How does a binder grip a site where oily side chains sit right beside polar amides and exposed backbone? It has to cover the former without leaving the latter buried and short of hydrogen-bond partners. That is the problem posed by the double-stranded RNA-binding domain of ribonuclease 3 from Francisella tularensis subsp. mediasiatica.

Here is the target: DSKSKLQEILLQNALSLPEYSIETIDGKDHEQQFTVVAVSKDLNLRVKAQGTSRKKAEQKTAEKMIEMLSQ

And here is the nanobody we start from: QVQLQESGGGLVQAGGSLRLSCAASGSSLRPQVSGWYRQAPGKQRELLASILLNGSPNYADSVKDRFTISRDNAKNTVYLQINSLKPEDTAVYYCNSLVLLSIYNFNLYWGQGTQVTVSS

Computed backbone of the complex, before any changes:
């Protein structure tokens, strides 16, 4: 999955792991939207994404960070 | 194999400016993320600024008003403009670049460093 892949990329290069945090949670109990921020201090990158759960939002945030690094 | 070479350092009076360059050579690669760091004697290396391949910059709060990072993709070169220099800016300045080698395969390269000395 994307979180694991991002971790591998960073560790292979002796870089710190990303820090994930919830910025907001919106919506009703069964239709919540989580906004998660991932920060890579060593790359000075900050990325946001949304998902229907914390786990899904974290995966999308990691996916976006990999996409930015792969352009 | 990729090599990074910093240049543009030297001795400068307080209040002055320098433009540091980090030239990448080797295979036809483009650094995906490049950064400038400095390390003064007895201190830990500190990140000053980074820049993505698309030109998007980020800065450490301590330098955002005085330093500017930029890149010239045609020359495979990243620059750090450092203005209003103070004696406390004296350090060895290093660049690094995270280079995409193949899908999900990245390698981080470091330059050898260039000395910046600011006299009072």
């Amino acid at each position: 999955d994307s979180k694991s892949k991002l971790q591998e990329i960073l560790l292979q290069n002796a870089l710190s792991l990303p820090e994930y945090s919830i910025e907001t949670i919106d919506g009703k109990d069964h239709e919540q939207q989580f906004t998660v921020v991932a920060v890579s201090k060593d790359l000075n990158l900050r990325v946001k994404a949304q998902g229907t759960s914390r786990k899904k939002a974290e995966q999308k945030t990691a996916e976006k960070m990999i996409e930015m690094l792969s352009q | 194999q990729v090599q990074l070479q910093e240049s543009g350092g030297g001795l400068v009076q307080a209040g002055g400016s320098l433009r540091l360059s980090c030239a990448a050579s080797g295979s036809s690669l483009r650094p995906q993320v490049s950064g400038w760091y400095r390390q003064a004697p007895g201190k830990q290396r500190e990140l000053l600024a980074s820049i993505l391949l698309n030109g998007s910059p980020n800065y450490a709060d301590s330098v955002k008003d005085r330093f500017t990072i930029s890149r010239d993709n045609a020359k495979n070169t990243v620059y750090l403009q450092i203005n209003s220099l103070k004696p406390e800016d004296t350090a060895v300045y290093y660049c690094n670049s995270l280079v995409l080698l193949s899908i999900y395969n990245f390698n981080l390269y470091w330059g050898q460093g260039t000395q910046v000395t600011v006299s009072s």

The structures are computed, and every verdict rests on a predicted score for the interface, with no affinity ever measured. Residues are numbered sequentially along each chain, rather than by an antibody scheme.

At the outset, the binder's CDR3 lies against the target's helices around Ile9, Asn13 and Leu69, while CDR2 and the framework meet the target from Asp42 to Leu45. Each mutant is made from the best design so far, which we call the template, and is compared with it.

## Ile103Arg

We begin in CDR3 with Ile103Arg, which scores about level with the template. Neither the isoleucine nor the arginine makes lasting contact with the target, so the new charge presumably has nothing to engage. We keep isoleucine.

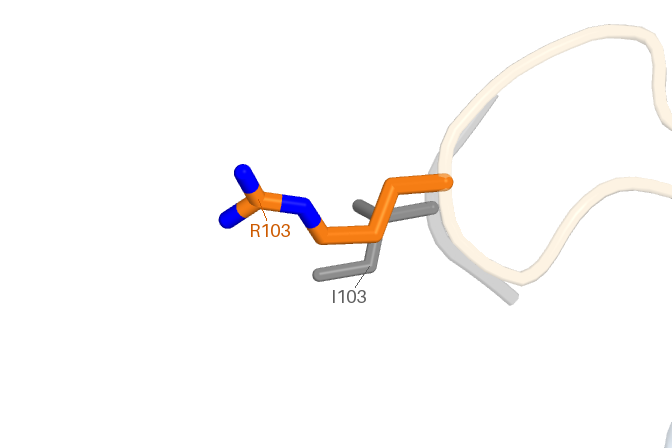
Ile103Arg, with the old side chain gray and the new one orange; target residues, blue in these close-ups, are too distant to appear here. The close-ups each come from a single predicted structure, whose polar contacts are dashed; the text counts only contacts that most of the models share.

## Phe106Ile

Phe106Ile, also in CDR3, ranks far lower. The phenylalanine rests on the target's Ile9 and Leu69, and its backbone hydrogen-bonds to the target's Asn13. With isoleucine, the complex has no reliable predicted pose. A shorter, branched side chain probably cannot span that hydrophobic patch as a flat ring does.

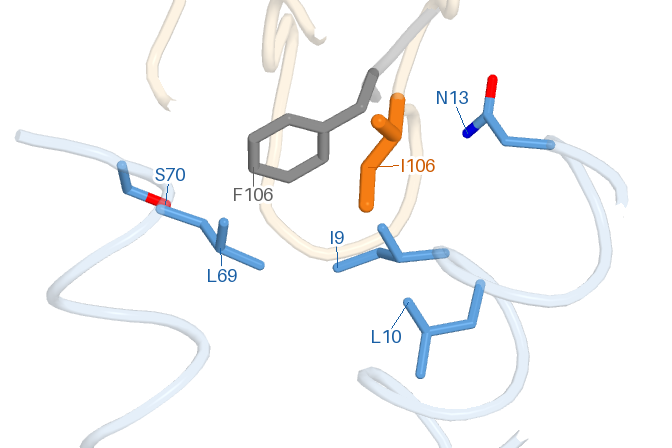
Phe106Ile overlaid on the template's pose, with target Ile9, Leu10, Asn13, Leu69 and Ser70.

## Asn58Val and Leu108Asp

This mutant pairs Asn58Val in CDR2 with Leu108Asp in CDR3, and it scores far below the template. Asn58 lies against the target's Asn44 and hydrogen-bonds to its backbone. Leu108 covers the target's Asn13 and Leu15, with a backbone bond to Asn13. The mutant cannot be placed with confidence. Losing an amide could be responsible, as could putting a charge beside a leucine, and we cannot separate the two.

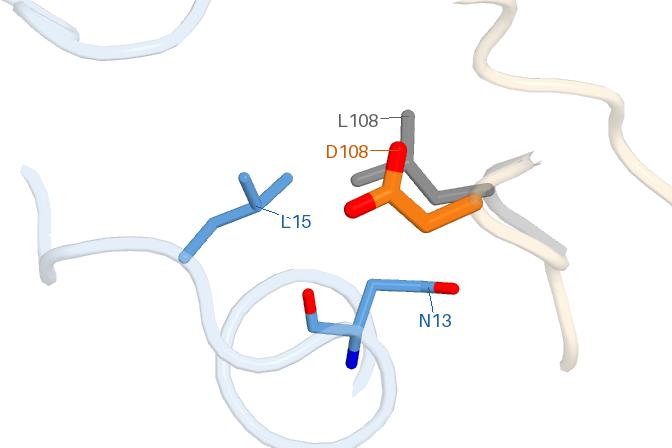
Leu108Asp superimposed on the template's pose, beside target Asn13 and Leu15.

## Asn58Asp

Asn58Asp is far inferior by the score, and its docking is uncertain. Aspartate has nearly the shape of asparagine, but it is charged and cannot donate a hydrogen bond. The link to the backbone of the target's Asn44 may well need a donor, which the earlier valine also lacks.

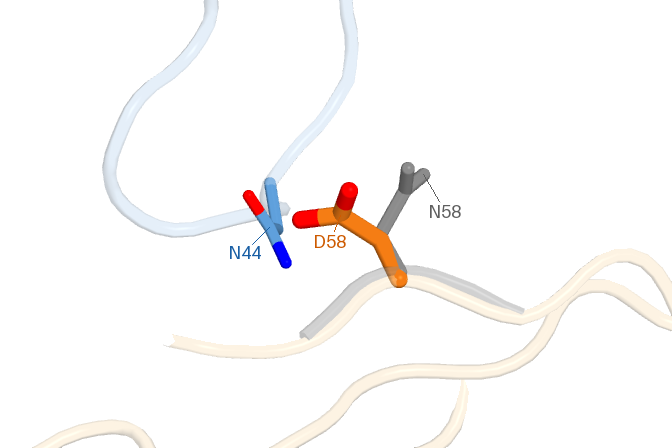
Asn58Asp laid onto the template's pose, next to target Asn44.

## Leu98Arg

With Leu98Arg in CDR3, the design ranks far lower. The leucine nestles against the target's Leu43, whereas arginine yields no dependable arrangement. A long, charged side chain is likely a poor fit for this nonpolar spot.

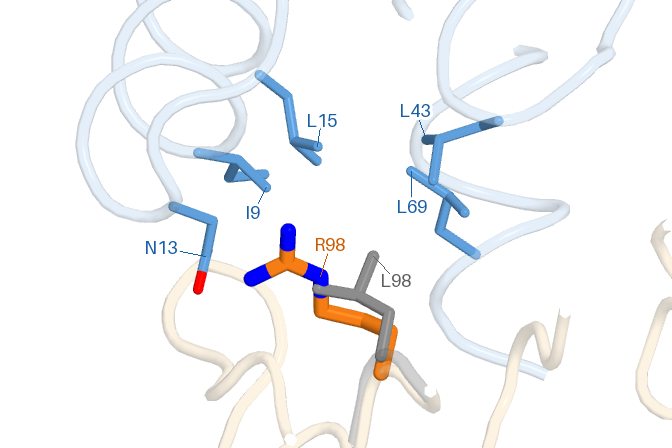
Leu98Arg overlaid on the template's pose, among target Ile9, Asn13, Leu15, Leu43 and Leu69.

## Phe106Trp and Asn107Tyr

Two neighboring CDR3 changes, Phe106Trp and Asn107Tyr, together score far below the template. Phe106 bridges the target's Ile9 and Leu69, while Asn107 only grazes the target's Asn13. Both replacements add bulk, and no convincing pose emerges. This mutant alone cannot tell us which is at fault.

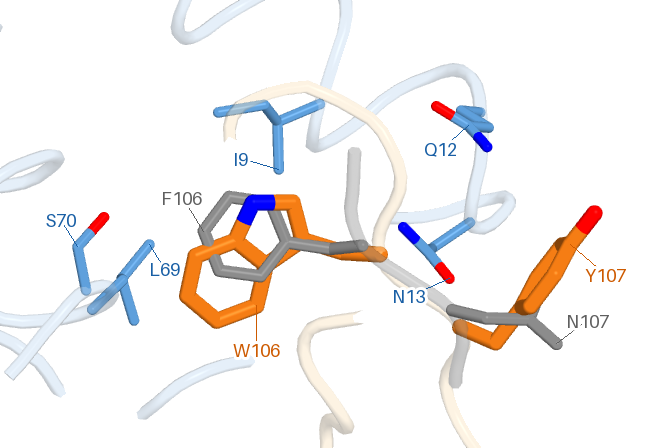
Phe106Trp and Asn107Tyr, with target Ile9, Gln12, Asn13, Leu69 and Ser70.

## Phe106Trp

Phe106Trp by itself also ranks far lower, again without a trustworthy pose, so it is enough to account for the preceding drop. Being aromatic does not suffice here. The fused rings of tryptophan may be too wide for the space by the target's Ile9 and Leu69.

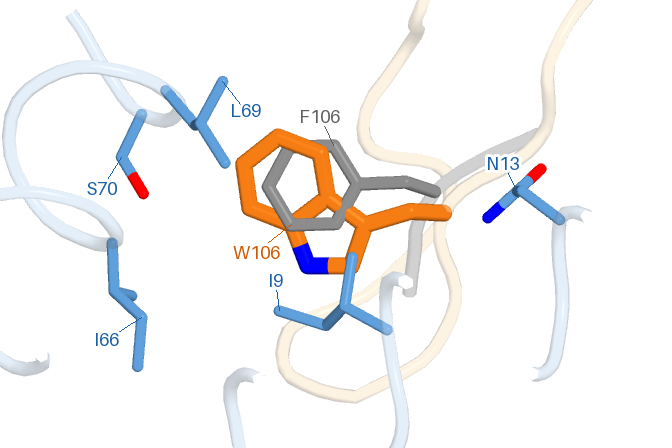
Phe106Trp, with target Ile9, Asn13, Ile66, Leu69 and Ser70.

## Leu53Asn

Leu53Asn, in CDR2, scores above the template. The leucine merely brushes the target's Gln71, but the asparagine hydrogen-bonds to that residue's backbone. An amide of similar size seems to make better use of this polar edge, where a hydrocarbon finds little to cover. This mutant becomes the template.

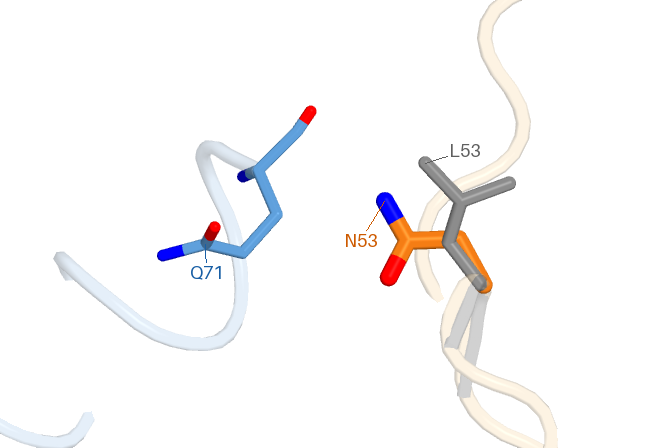
Leu53Asn beside target Gln71.

## Leu52Asn

Next door, Leu52Asn ranks higher than the new template. The binder gives up packing against the target's Leu45 and gains a hydrogen bond to the backbone of the target's Asn44.

Other contacts shift too. The backbone of binder Ser56 now bonds to Asn44, and binder Asn53 switches from the backbone of the target's Gln71 to that of Met68. Binder Leu98 leaves the target's Leu43 and picks up Leu15. The benefit may come from this whole resettling as much as from the new amide's bond. We carry Asn52 and Asn53 forward.

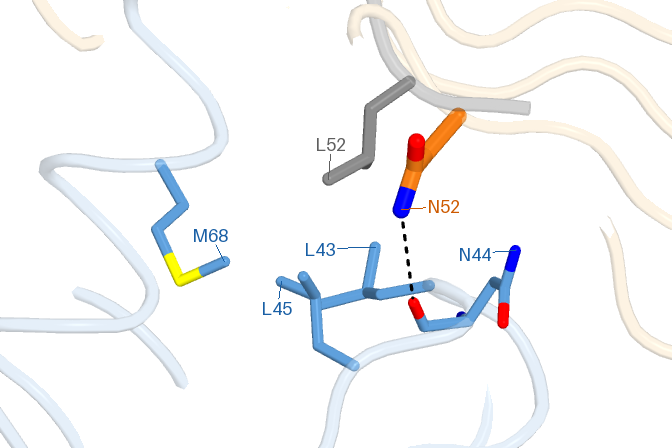
Leu52Asn, with target Leu43, Asn44, Leu45 and Met68.

## Asn53Leu

Asn53Leu restores the original residue, and the result is far inferior by the score. The bond to the backbone of the target's Met68 disappears, leaving only glancing contact with Met68 and Leu69. Binder Asn52 gains packing on the target's Asn44, but binder Gln32 loses its bond to the target's Gln71, and binder Tyr104 lifts off the target's Lys5. Asn53 thus appears to steady the interface beyond its own neighborhood, and it stays.

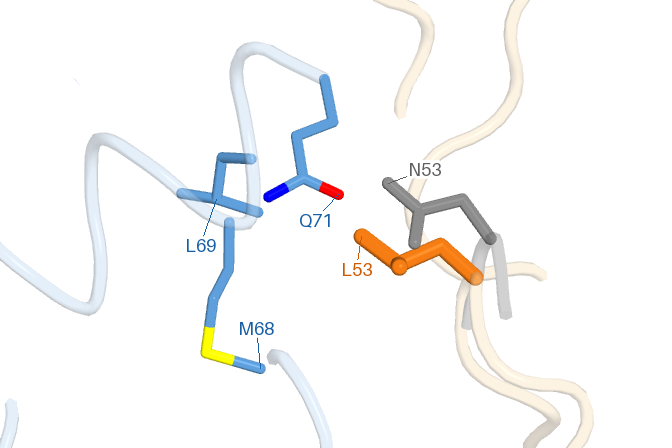
Asn53Leu near target Met68, Leu69 and Gln71.

## Asn107Leu

Asn107Leu, in CDR3, ranks roughly even with the template. Either side chain only skims the target's Asn13, which may explain why polarity matters so little here. The template keeps its asparagine.

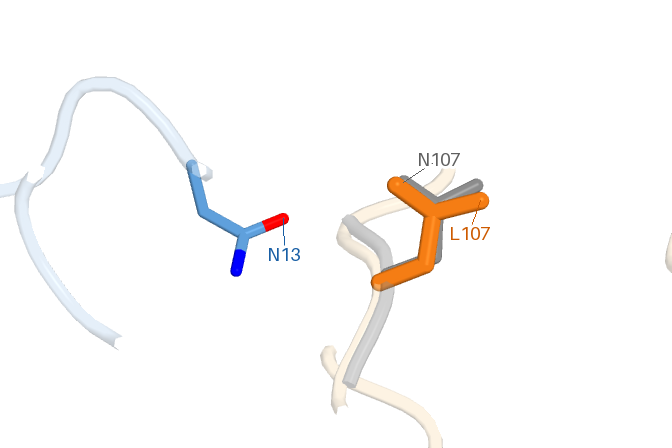
Asn107Leu beside target Asn13.

## Asn53Arg

Asn53Arg scores below the template. Arginine lies against the target's Gln71 and bonds to its backbone, replacing the bond to Met68, while binder Asn52 adds packing on the target's Asn44. With Asn52 in place, a compact amide reaching Met68 seems preferable to a long, flexible donor reaching Gln71.

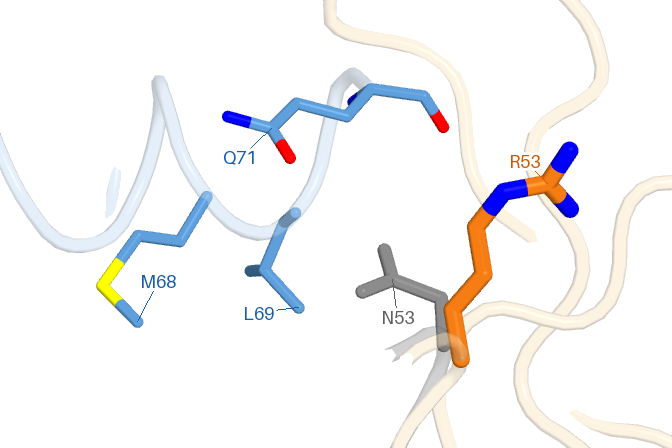
Asn53Arg, with target Met68, Leu69 and Gln71.

## Leu108Phe

Leu108Phe is far inferior by the score. Leucine sits on the target's Asn13 and Leu15 while its backbone bonds to Asn13, and phenylalanine leaves the pose unresolved. The change preserves hydrophobicity, so shape is the likelier issue: a rigid ring may not fit where the smaller leucine does.

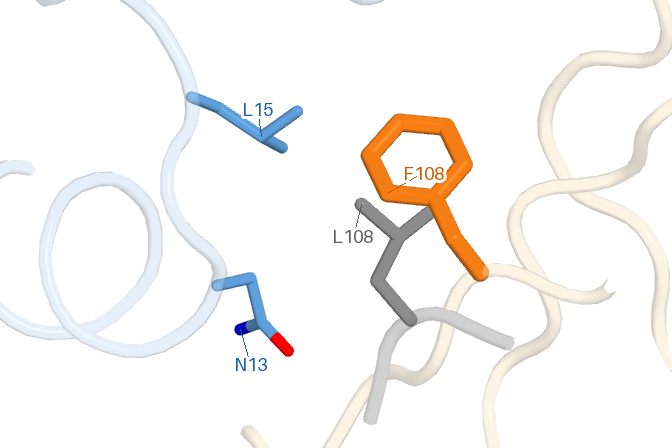
Leu108Phe, with target Asn13 and Leu15.

## Val33Ile

In CDR1, Val33Ile ranks lower. Valine touches the target's Leu43, and isoleucine keeps that contact while also reaching Asn44. The contacts do not explain the decline, though the extra carbon might crowd the strand that CDR2 bonds to. We retain valine.

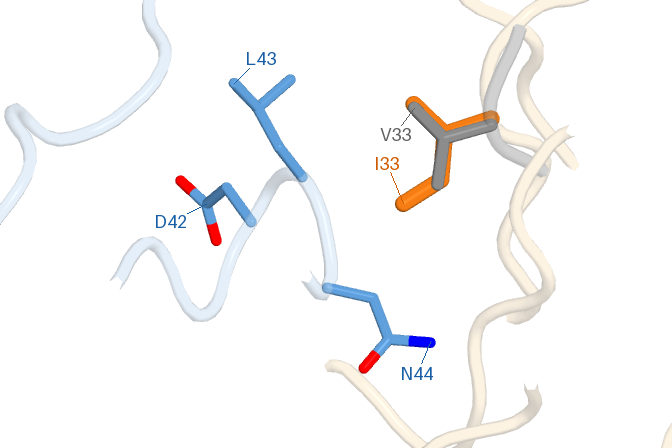
Val33Ile against target Asp42, Leu43 and Asn44.

## Leu98Met

Leu98Met scores far below the template. Here Leu98 rests on the target's Asn13 and Leu15, and with methionine the binder has no well-defined placement. The two residues are similar in volume and both nonpolar, which suggests that the forked tip of leucine matters.

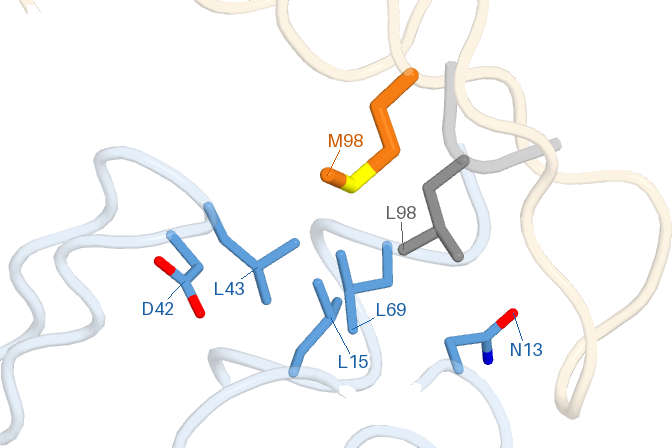
Leu98Met among target Asn13, Leu15, Asp42, Leu43 and Leu69.

## Leu98Ile

The isomeric change Leu98Ile ranks far lower as well, with no credible pose. Isoleucine has the same atoms as leucine but branches closer to the backbone. The fit against the target's Asn13 and Leu15, or the shape of CDR3 itself, seems sensitive even to that.

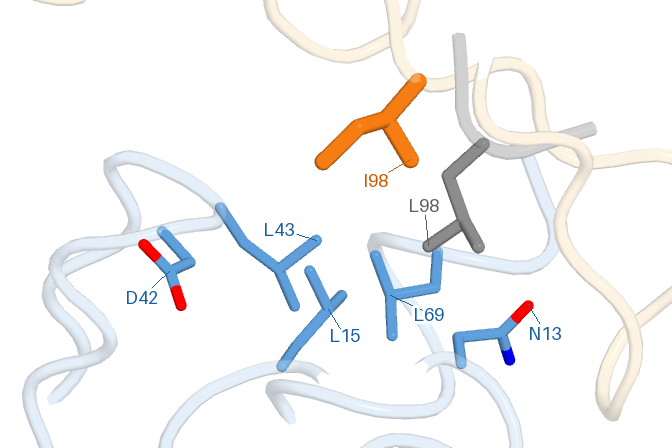
Leu98Ile, with target Asn13, Leu15, Asp42, Leu43 and Leu69.

## Ser56Thr and Leu98Met

Combining Ser56Thr in CDR2 with Leu98Met gives a mutant far inferior by the score. Ser56 bonds to the target's Asn44 through its backbone, which threonine could in principle also do, but the prediction settles on no firm pose. Since the methionine alone causes a large drop, we can say only that threonine does not rescue it.

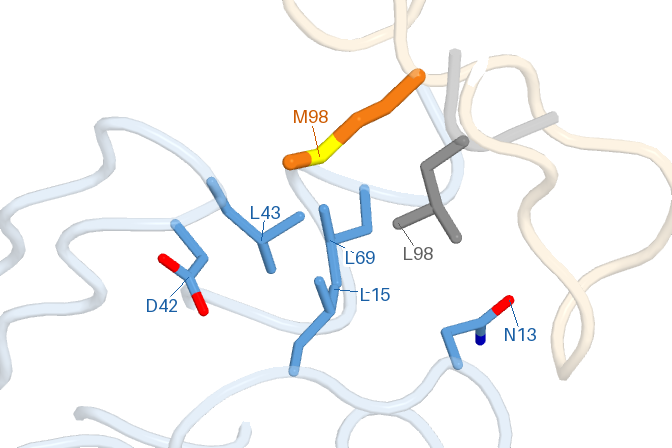
The Leu98Met change of this pair, with target Asn13, Leu15, Asp42, Leu43 and Leu69.

## Leu98Asn and Leu100Ile

Leu98Asn with Leu100Ile, both in CDR3, scores far below the template. The original leucines cover the target's Asn13 and Leu15 from position 98 and its Ser70 from position 100. The mutant's placement is unreliable. The other results at 98 make the asparagine a suspect, but neither change is tested alone.

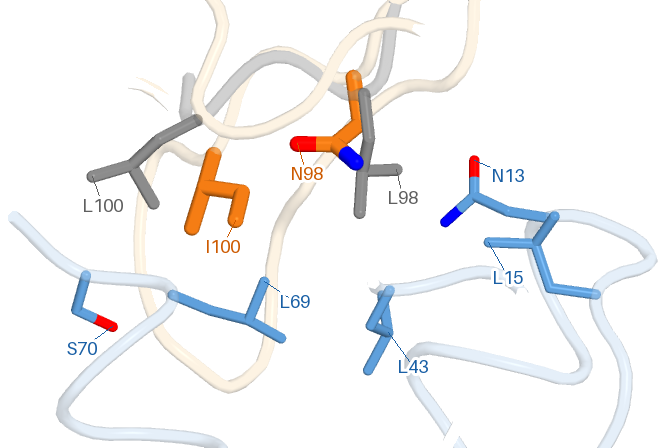
Leu98Asn and Leu100Ile laid onto the template's pose, with target Asn13, Leu15, Leu43, Leu69 and Ser70.

## Asn54Ser and Phe106Tyr

Asn54Ser in CDR2, together with Phe106Tyr in CDR3, ranks higher than the template. Position 54 has no persistent target contact before or after. Tyr106 keeps the ring on the target's Ile9 and Leu69 and hydrogen-bonds to the backbone of Leu69, although the backbone bond from position 106 to the target's Asn13 is no longer seen. Meanwhile, binder Ser50 bonds to the target's Asn44 through both backbone and side chain, and binder Asn52 packs against that same residue.

Tyrosine plausibly preserves the fit of a single ring while adding a useful hydroxyl. Yet Ser54 could be reshaping CDR2, so the credit belongs to the pair, and we keep both.

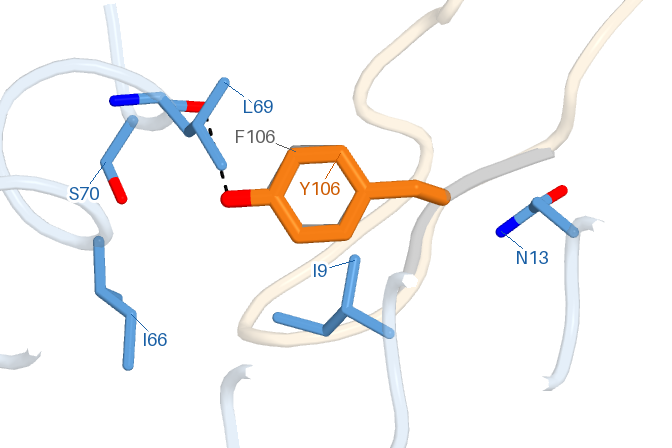
Phe106Tyr, with target Ile9, Asn13, Ile66, Leu69 and Ser70.

## What this target asks of a binder

The best design carries Leu52Asn, Leu53Asn, Asn54Ser and Phe106Tyr. It scores far above the starting nanobody, and its interface is predicted with confidence.

Its sequence is: QVQLQESGGGLVQAGGSLRLSCAASGSSLRPQVSGWYRQAPGKQRELLASINNSGSPNYADSVKDRFTISRDNAKNTVYLQINSLKPEDTAVYYCNSLVLLSIYNYNLYWGQGTQVTVSS

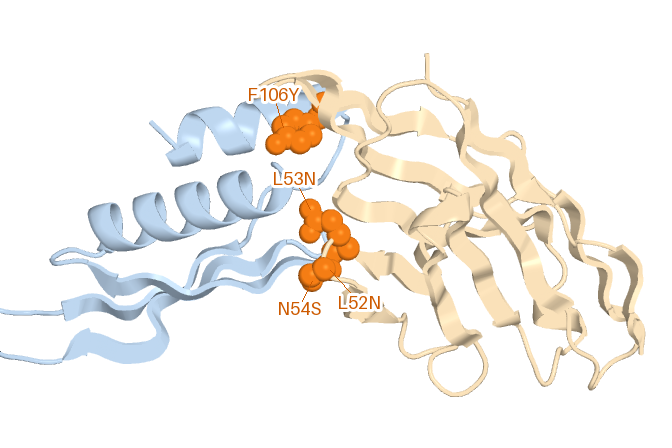
The final complex, with the target pale blue, the binder pale orange and the side chains that differ from the start as orange spheres.

The predictions favor closely fitted hydrophobic side chains in CDR3. Position 106 calls for a single aromatic ring over the target's Ile9 and Leu69, with tyrosine also reaching the backbone. Leucine is preferred at 98, against the target's Asn13 and Leu15, and at 108, against Asn13. Binder Tyr104 adds packing on the target's Lys5 and Ile66, Leu100 on its Ser70, and the small Val33 of CDR1 on its Leu43.

Around that packing, the predictions favor compact, neutral hydrogen-bonding residues in CDR2. Binder Ser50, Asn52 and Ser56 converge on the target's Asn44, and Asn53 holds the backbone of its Met68. From CDR1, Arg30 and Gln32 bond to the backbone at the end of the target chain, around Gln71. Asparagine is also preferred to aspartate at binder position 58, at least in the starting design.

The changes to avoid, by these predictions, are isoleucine or tryptophan at 106, phenylalanine at 108, extra bulk at 33, leucine or arginine at 53, and replacements for Leu98, even conservative ones. Positions 103 and 107 each tolerate a very different side chain, with no gain. The computed improvements come with new hydrogen bonds to the target's backbone, made while the shapes of the central hydrophobic side chains are preserved.